# Shaping a helical minibinder for a STAS/SEC14 domain

A lone tryptophan, set in a loop, is the only aromatic residue at this site on a STAS/SEC14 domain-containing protein from Alphaproteobacteria. Beside it lie two helical stretches rich in nonpolar side chains, bordered by polar and charged residues. The binder is an 81-residue minibinder with three helices.

Target sequence: MLTTDTITEFDPGIANVHAFRITGAVTREDMAAMGERMNTLFDAVPKDQKIDMLLVFETERSAEPGANWSVDAMKAQAKAVTSVRNYVVANAPGDAGSIVETVGKALPVEAKSFDTEEAALAWLKTDEAKAA

Starting binder: MFEEELIKVFAEIVRELAKNEEQKKLLIKALLYVQYFAILDEISEEEDLTEEELEEFFKKFDEEAKEEEKRIEKILEEEEQ

The predicted pose of the binder on its target:
């Protein structure tokens, strides 16, 4: 389980869902650490399977400028496109939720934004979220 | 218009991860669009963006992505020789 200054991994109680709380503007170092953790999770998943991810925001700013500038973070983000089925955000600050959903339209990932953690968890339990 | 060093990093990641031509194209697109997300996220910290503005940015990103993909693919082809 990952714990950094801005990122805390938690068990959402849903099979195949890996969840993280974002409690501050994510730094480059914390983003790299999350990238390393995500790569470990992706490597543990059988080849023909994908996982769901949930990010719950408890912050007014999602990331510091330049937080994505590391090879580990970029590699994890690239792997996520081939390894993640549902990419779900809850309580995303500002326009980040709309941006996530719009970027997801360009990629083969189901990107969803919900106002609350409760709504995101409820959706992740539905047959729609589990459909392949 | 990404820096040459970043484009080389993208090519290196694609070479390491891609198992076939289909994955190569997907990974290139994924790397580019994650960076476009980061750019929009920084802009949205300063301004509220309308649906029309988001569409305009993504239209521009789609056009830029065509050129950036060619840059990455050229590096990958040169390394195969």
């Amino acid at each position: 389980m990952l714990t950094t200054d801005t990122i805390t991994e938690f068990d959402p109680g849903i099979a195949n869902v890996h969840a993280f709380r974002i409690t501050g503007a994510v730094t480059r170092e914390d983003m790299a650490a999350m990238g390393e953790r995500m790569n470990t999770l992706f490597d543990a998943v059988p080849k023909d399977q994908k996982i769901d991810m949930l990010l719950v925001f408890e912050t007014e700013r999602s990331a510091e400028p330049g937080a994505n500038w590391s090879v580990d973070a970029m590699k994890a983000q690239a792997k996520a496109v081939t390894s993640v089925r549902n990419y779900v955000v809850a309580n995303a600050p500002g326009d980040a939720g709309s941006i996530v959903e719009t970027v997801g339209k360009a990629l083969p990932v189901e990107a969803k934004s919900f106002d609350t953690e409760e709504a995101a968890l409820a959706w992740l339990k539905t047959d729609e979220a589990k459909a392949a | 218009m990404f820096e040459e060093e970043l484009i080389k990093v993208f090519a290196e990641i694609v070479r390491e991860l891609a198992k076939n031509e289909e994955q190569k194209k997907l990974l290139i697109k994924a790397l580019l669009y994650v960076q476009y997300f980061a750019i929009l996220d920084e802009i949205s910290e300063e301004e509220d963006l309308t649906e029309e503005e988001l569409e305009e940015f993504f239209k521009k990103f789609d056009e830029e992505a065509k050129e950036e993909e060619k840059r990455i693919e050229k590096i990958l082809e040169e390394e195969e020789q």

However plausible they seem, the structures and binding effects described here are computed, not measured. Each design is compared with the parent sequence, the best one so far, and every mutation is in the binder. At the outset, the model cannot place the binder on the target with confidence.

## Design 1: K19W and A30I

K19W, in the loop after helix 1, and A30I, in helix 2, together rank worse than the starting sequence. Both add hydrophobic bulk, but the binder's placement remains uncertain, so no contact can explain the result. Neither is kept.

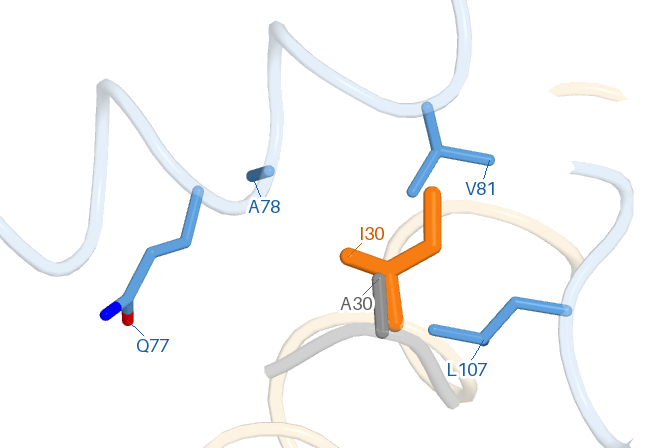
A30I near target Q77, A78, V81 and L107, with the old side chain in gray, the new one in orange and target residues in blue. Here and below, any dashes link polar atoms that lie close in one sampled model; the description keeps to bonds found in a majority of the models.

## Design 2: K19E and E51K

With the charge reversals K19E in the loop and E51K in helix 3, predicted affinity is higher. The binder now has a defined pose, in which E19 forms a salt bridge with target K47, while K51 makes no lasting target contact. An acid plausibly suits that lysine better than another lysine would, although the two mutations are not tested separately. This becomes the parent sequence.

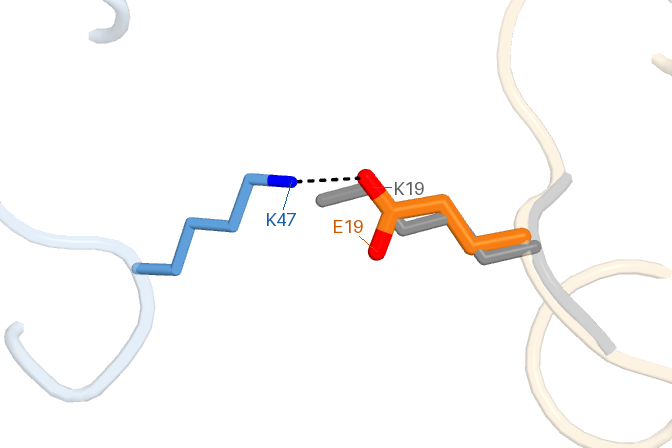
K19E shown with target K47.

## Design 3: Q35N

Q35N shortens an amide side chain in helix 2 and leaves the ranking about level. The glutamine only grazes target N68 and M74, and the asparagine only grazes W69 and M74. Elsewhere, binder F58 gains packing on target I99 while binder I13 loses it on M74, among other shifts that may cancel. The parent sequence stays.

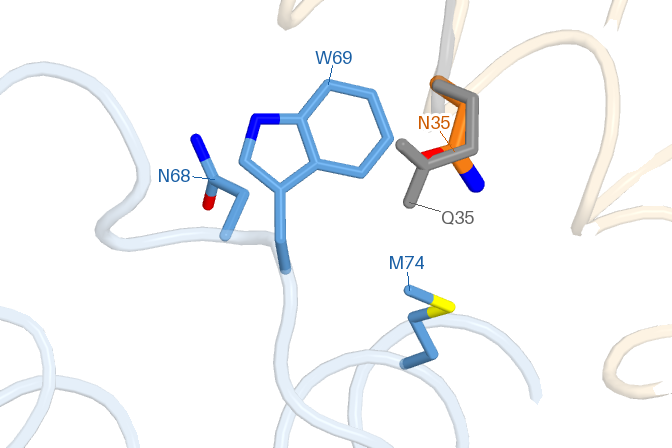
Q35N shown with target N68, W69 and M74.

## Design 4: K29R

Predicted affinity is essentially unchanged by K29R in helix 2, which is not adopted. Lysine and arginine both hydrogen-bond to the backbone of target A106 and rest against A106 and L107. Each offers a long stem ending in a donor group, which seems sufficient here.

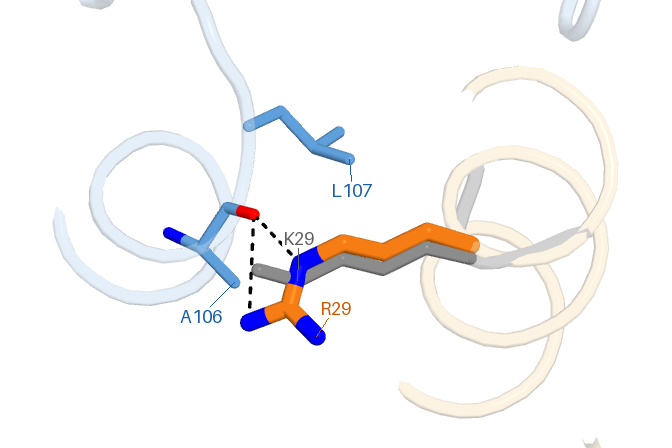
K29R beside target A106 and L107.

## Design 5: L26F

L26F, early in helix 2, comes out behind in the prediction and is discarded. The leucine nestles against target V81 and P108, whereas with phenylalanine the whole binder loses its reliable placement. A rigid ring may be too large for this spot.

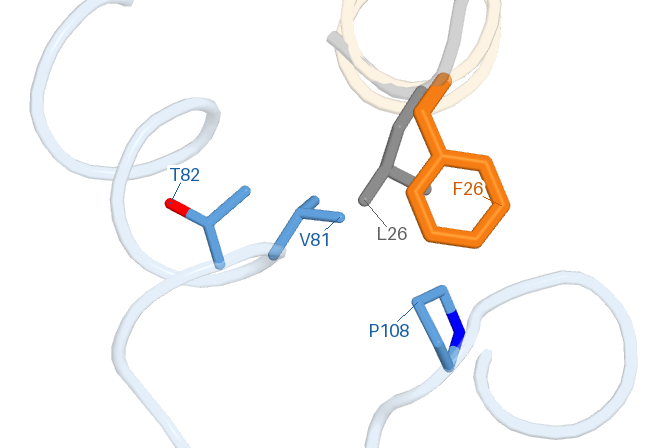
L26F near target V81, T82 and P108.

## Design 6: Q35N and D41I

Combining Q35N with D41I, both in helix 2, is expected to enhance affinity. Binder D41 hydrogen-bonds to target S62; I41 instead packs against A96 and I99. N35 now hydrogen-bonds to target Q77, and binder A30 and F37 gain packing on L107 and T102, respectively. Binder E45 trades its salt bridge with target R61 for a bond to the S62 backbone.

Since Q35N alone makes little difference, D41I is the likelier cause, perhaps because it removes a short acid from beside a nonpolar patch. The two may also cooperate, and both enter the parent sequence.

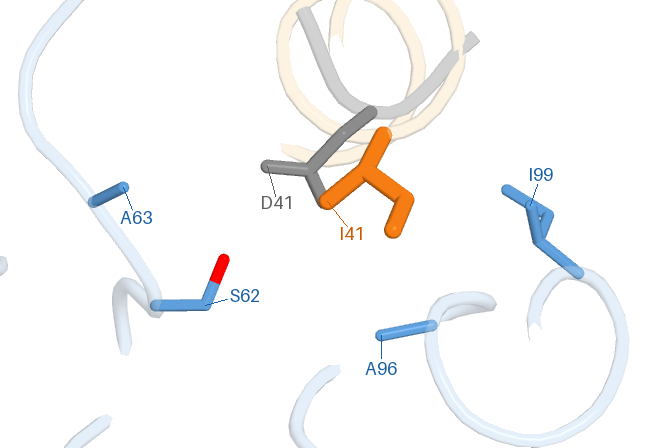
D41I among target S62, A63, A96 and I99.

## Design 7: E46D

E46D, at the end of helix 2, ties with the parent sequence and is left out. The shorter acid still forms a salt bridge with target R61, so either length appears to serve. Binder E42 loses its hydrogen bond to the backbone of target G66 at no evident cost.

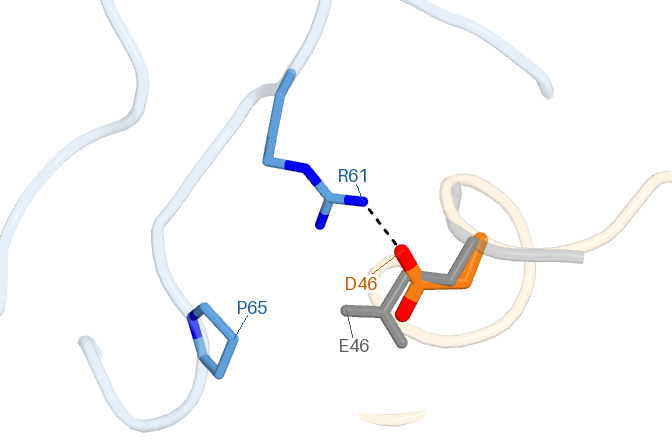
E46D shown with target R61 and P65.

## Design 8: E42N

The helix 2 mutation E42N is superior by the score and is carried forward. The glutamate lies against target P65 and bonds to the G66 backbone, while the asparagine bonds to the backbone of A63. Binder V9 also gains packing on target M74, and binder E45 on P93. A short, neutral amide may fit better than an acid against this loop, which carries its own negative charge at E64.

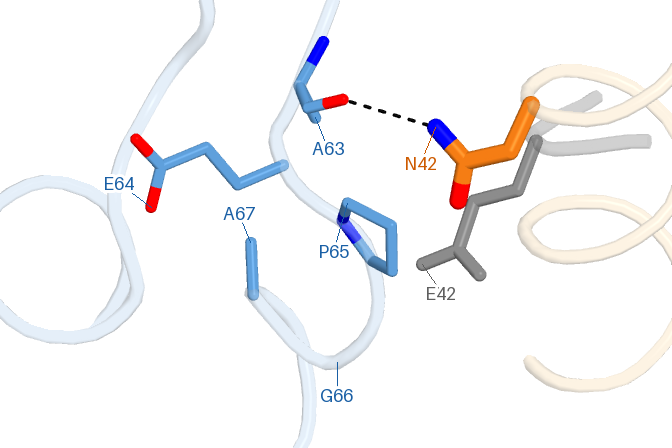
E42N beside the target loop from A63 to A67.

## Design 9: F10L and L49Y

Predicted affinity is lower with F10L in helix 1 and L49Y in the loop before helix 3. Binder F10 packs on target M74, which the leucine hardly reaches; at position 49, both residues merely brush target D95. Binder V9 also shifts from M74 to W69, and N35 loses its bond to target Q77. Poorer coverage of M74 is a plausible cause, though L49Y may contribute. Both are dropped.

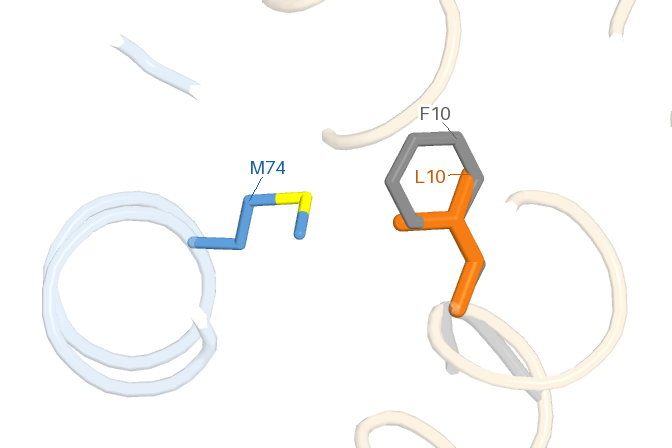
F10L next to target M74.

## Design 10: A30S and F58L

A30S in helix 2, paired with F58L in helix 3, is inferior by the score. The serine keeps the alanine's packing on target V81 and L107 and adds a hydrogen bond to the Q77 backbone. The leucine, however, largely gives up the phenylalanine's contact with target T102. Lost packing or a hydroxyl in nonpolar surroundings could each outweigh the new bond. The parent sequence is retained.

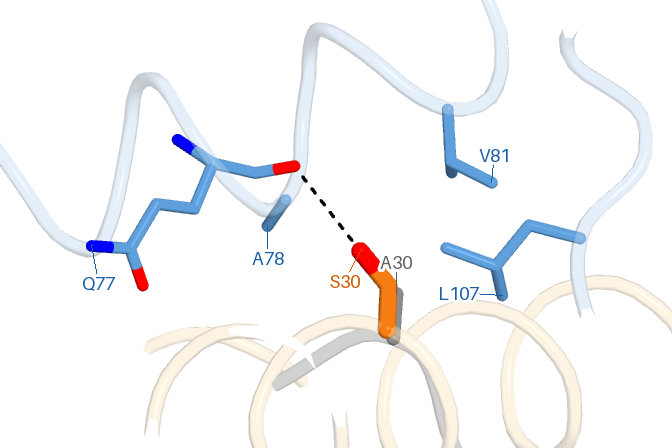
A30S among target Q77, A78, V81 and L107.

## Design 11: L27E and I41K

Placing two charges in helix 2, L27E and I41K, hardly moves the prediction. E27 packs on target A78 as the leucine does. K41 loses the isoleucine's contact with target I99 but keeps A96 and hydrogen-bonds to S62, while binder N42 loses its bond to A63.

Lysine's hydrocarbon stem may partly stand in for isoleucine. Position 41 therefore seems not to require a purely nonpolar residue, although opposing effects of the two mutations cannot be excluded. Neither is adopted.

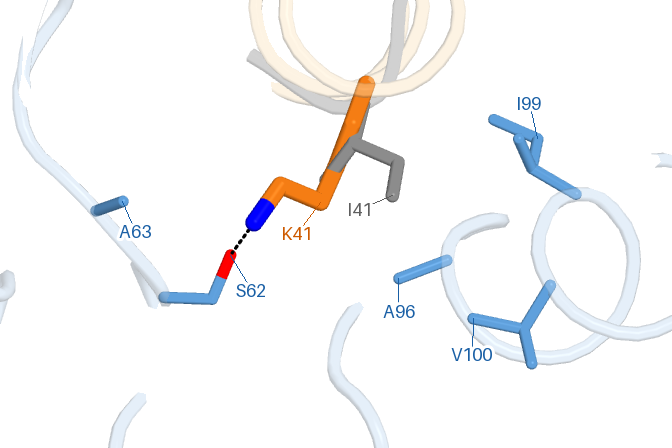
I41K among target S62, A63, A96, I99 and V100.

## Design 12: L31Y

L31Y, in the middle of helix 2, ranks far worse and is rejected. The leucine packs on both target M74 and A78, but the tyrosine keeps only M74. Binder L6 and F10 also lose M74, and binder K29 loses its packing on target L107. The larger ring probably cannot fit where leucine sits and pushes neighboring contacts apart.

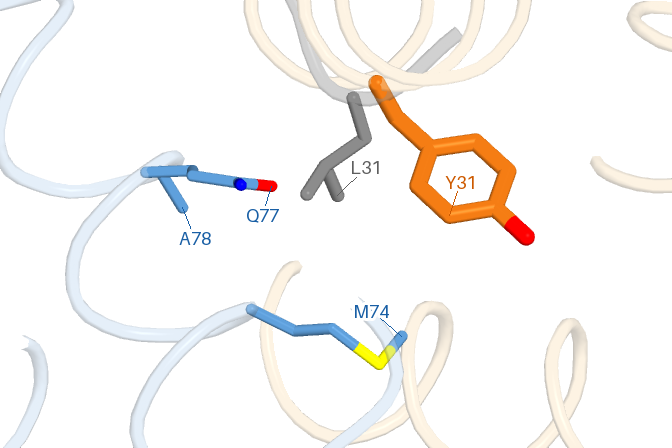
L31Y beside target M74, Q77 and A78.

## Design 13: A30M

On its own, A30M is expected to reduce affinity. The methionine retains target V81 and L107 and reaches Q77 as well, while binder N35 gains a bond to target W69 and binder E45 loses P93. These contacts do not readily explain the decline. A long side chain may hinder the close approach of helix 2, and the alanine stays.

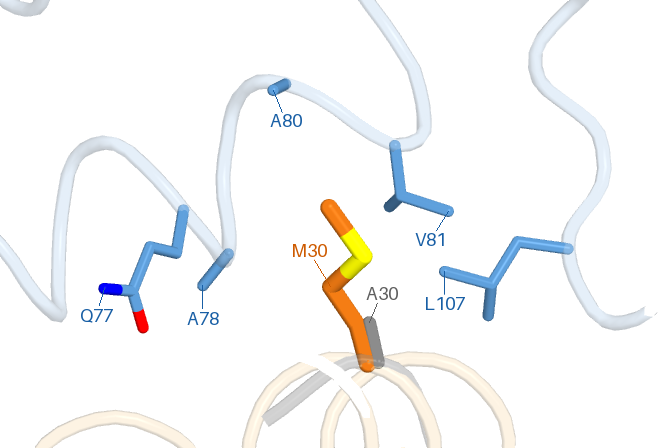
A30M among target Q77, A78, A80, V81 and L107.

## Design 14: L27M

L27M, in helix 2, comes out ahead in the prediction and joins the parent sequence. Both side chains pack on target A78, so the visible differences lie nearby: binder L17 gains target K75 and binder Q23 gains T82, while binder A30 loses V81. Flexible, unbranched methionine may let this end of the binder settle more closely.

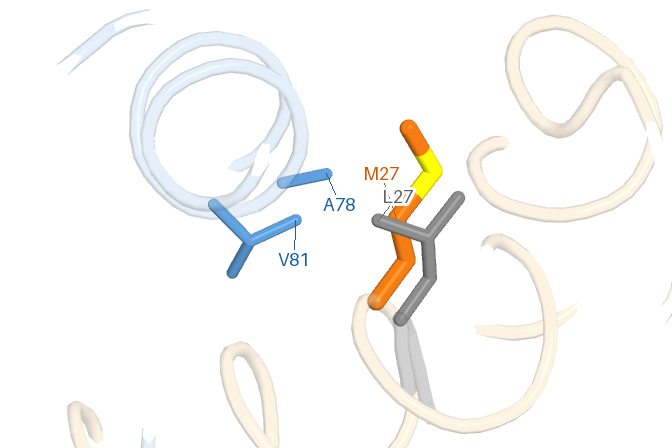
L27M next to target A78 and V81.

## Design 15: E69A

The score is indifferent to E69A in helix 3, and the parent sequence stands. Neither side chain makes a persistent contact with the target, so removing this charge has little to act on.

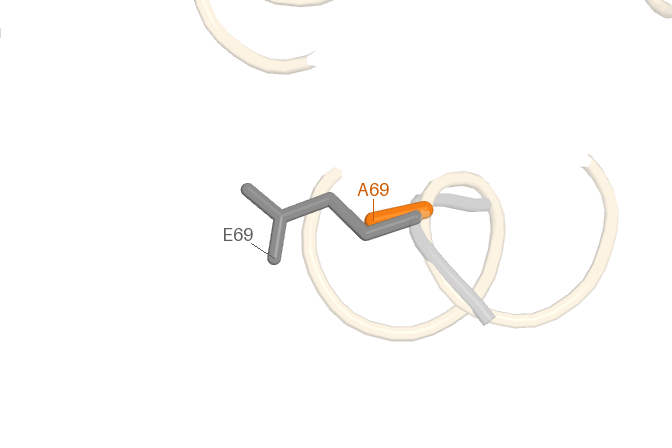
E69A, with no target residue close enough to be drawn.

## Design 16: V34I and S44E

V34I and S44E, both in helix 2, rank about equal to the parent sequence. The isoleucine keeps the valine's contact with target Q77 and adds L107. The serine packs on target D95; the glutamate also reaches G94 and bonds to the D95 backbone, but brings two negative charges close together. That repulsion, with the loss of the bond from binder K29 to target A106, may offset the gains. Neither mutation is kept.

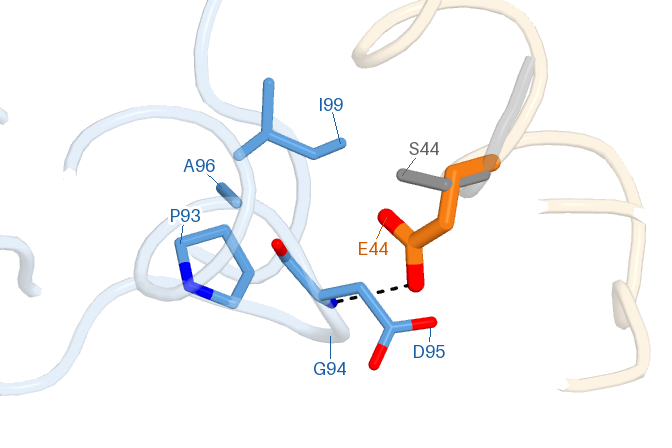
S44E near target P93, G94, D95, A96 and I99.

## Design 17: V9T

V9T in helix 1 has no appreciable effect on predicted affinity and is set aside. In the current parent sequence the valine only skims target M74, whereas the similarly shaped threonine packs against it. This peripheral contact apparently counts for little.

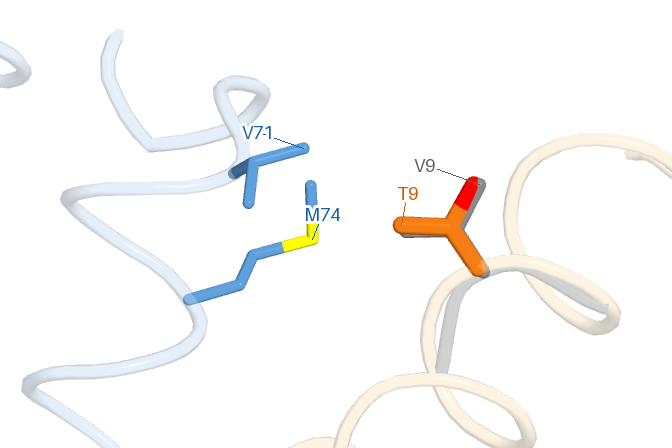
V9T beside target V71 and M74.

## Design 18: I13M and F37L

The pair I13M in helix 1 and F37L in helix 2 falls behind in the prediction. Position 13 keeps target M74 but exchanges K75 for V71, and position 37 keeps I99 and V103 but exchanges T102 for V100. The salt bridge from binder E16 to target K75 disappears, as does the packing of binder K29 on A106 and L107. Either change in shape could disturb the fit, and both are discarded.

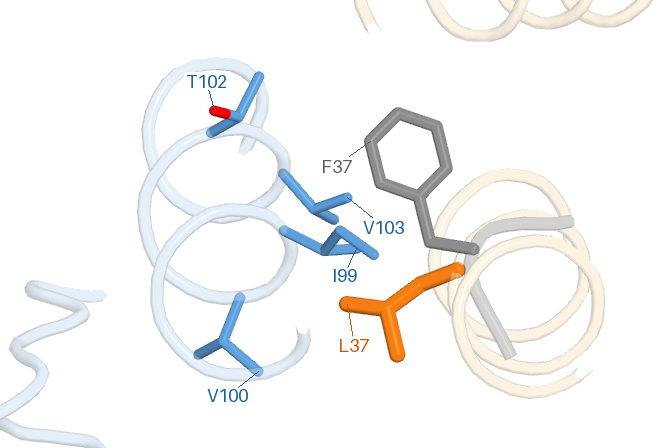
F37L among target I99, V100, T102 and V103.

## Design 19: F10M

F10M in helix 1 matches the parent sequence in predicted affinity and does not replace it. Methionine packs on target M74 just as phenylalanine does. Set beside the leucine of design 9, this suggests that reach matters more here than aromatic character.

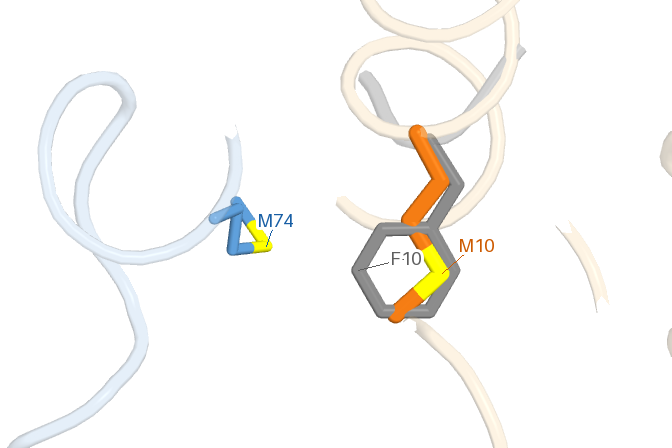
F10M next to target M74.

## The resulting binder

The best sequence is design 14, which carries K19E, L27M, Q35N, D41I, E42N and E51K. It ranks far better than the start and has a confidently predicted interface.

Final binder: MFEEELIKVFAEIVRELAENEEQKKLMIKALLYVNYFAILINISEEEDLTKEELEEFFKKFDEEAKEEEKRIEKILEEEEQ

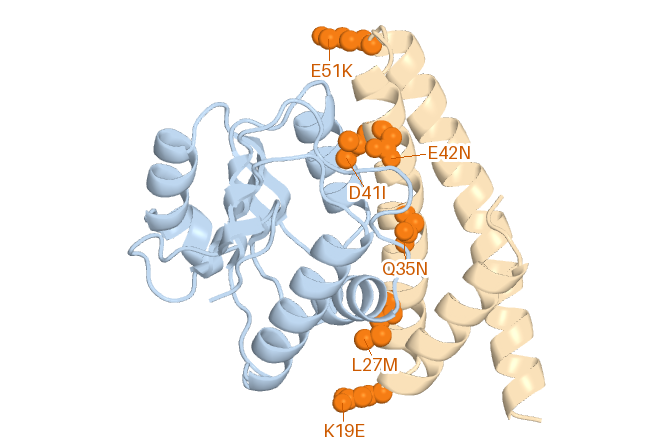
The whole final complex, with the target in pale blue, the binder in pale orange and side chains that differ from the start as orange spheres.

## What this target wants

The predictions favor a closely fitted nonpolar face, centered on binder helix 2, across both target helices. Binder L6, F10, I13 and L31 gather around target M74, with methionine an acceptable substitute at position 10. Binder M27 and L31 cover A78, while L26 meets V81 and P108, and a small alanine at 30 meets L107. On the other target helix, I99 is covered by binder F37, L40, I41, L54 and F58, with both phenylalanines also reaching T102.

Around this face, the favored polar groups are acids at binder positions 16 and 19 for target K75 and K47, lysine or arginine at 29 for the A106 backbone, and asparagine at 42 for the A63 backbone. Binder N35 and E45 add bonds to target Q77 and S62.

The predictions argue against tyrosine at 31 above all, and also against phenylalanine at 26, methionine at 30 and the original acids at 41 and 42. Shrinking the phenylalanines at 10, 37 or 58 to leucine looks unfavorable too, though each is tested only alongside another mutation. Extra contacts do not reliably raise predicted affinity; the favored side chains are those that fit without displacing their neighbors.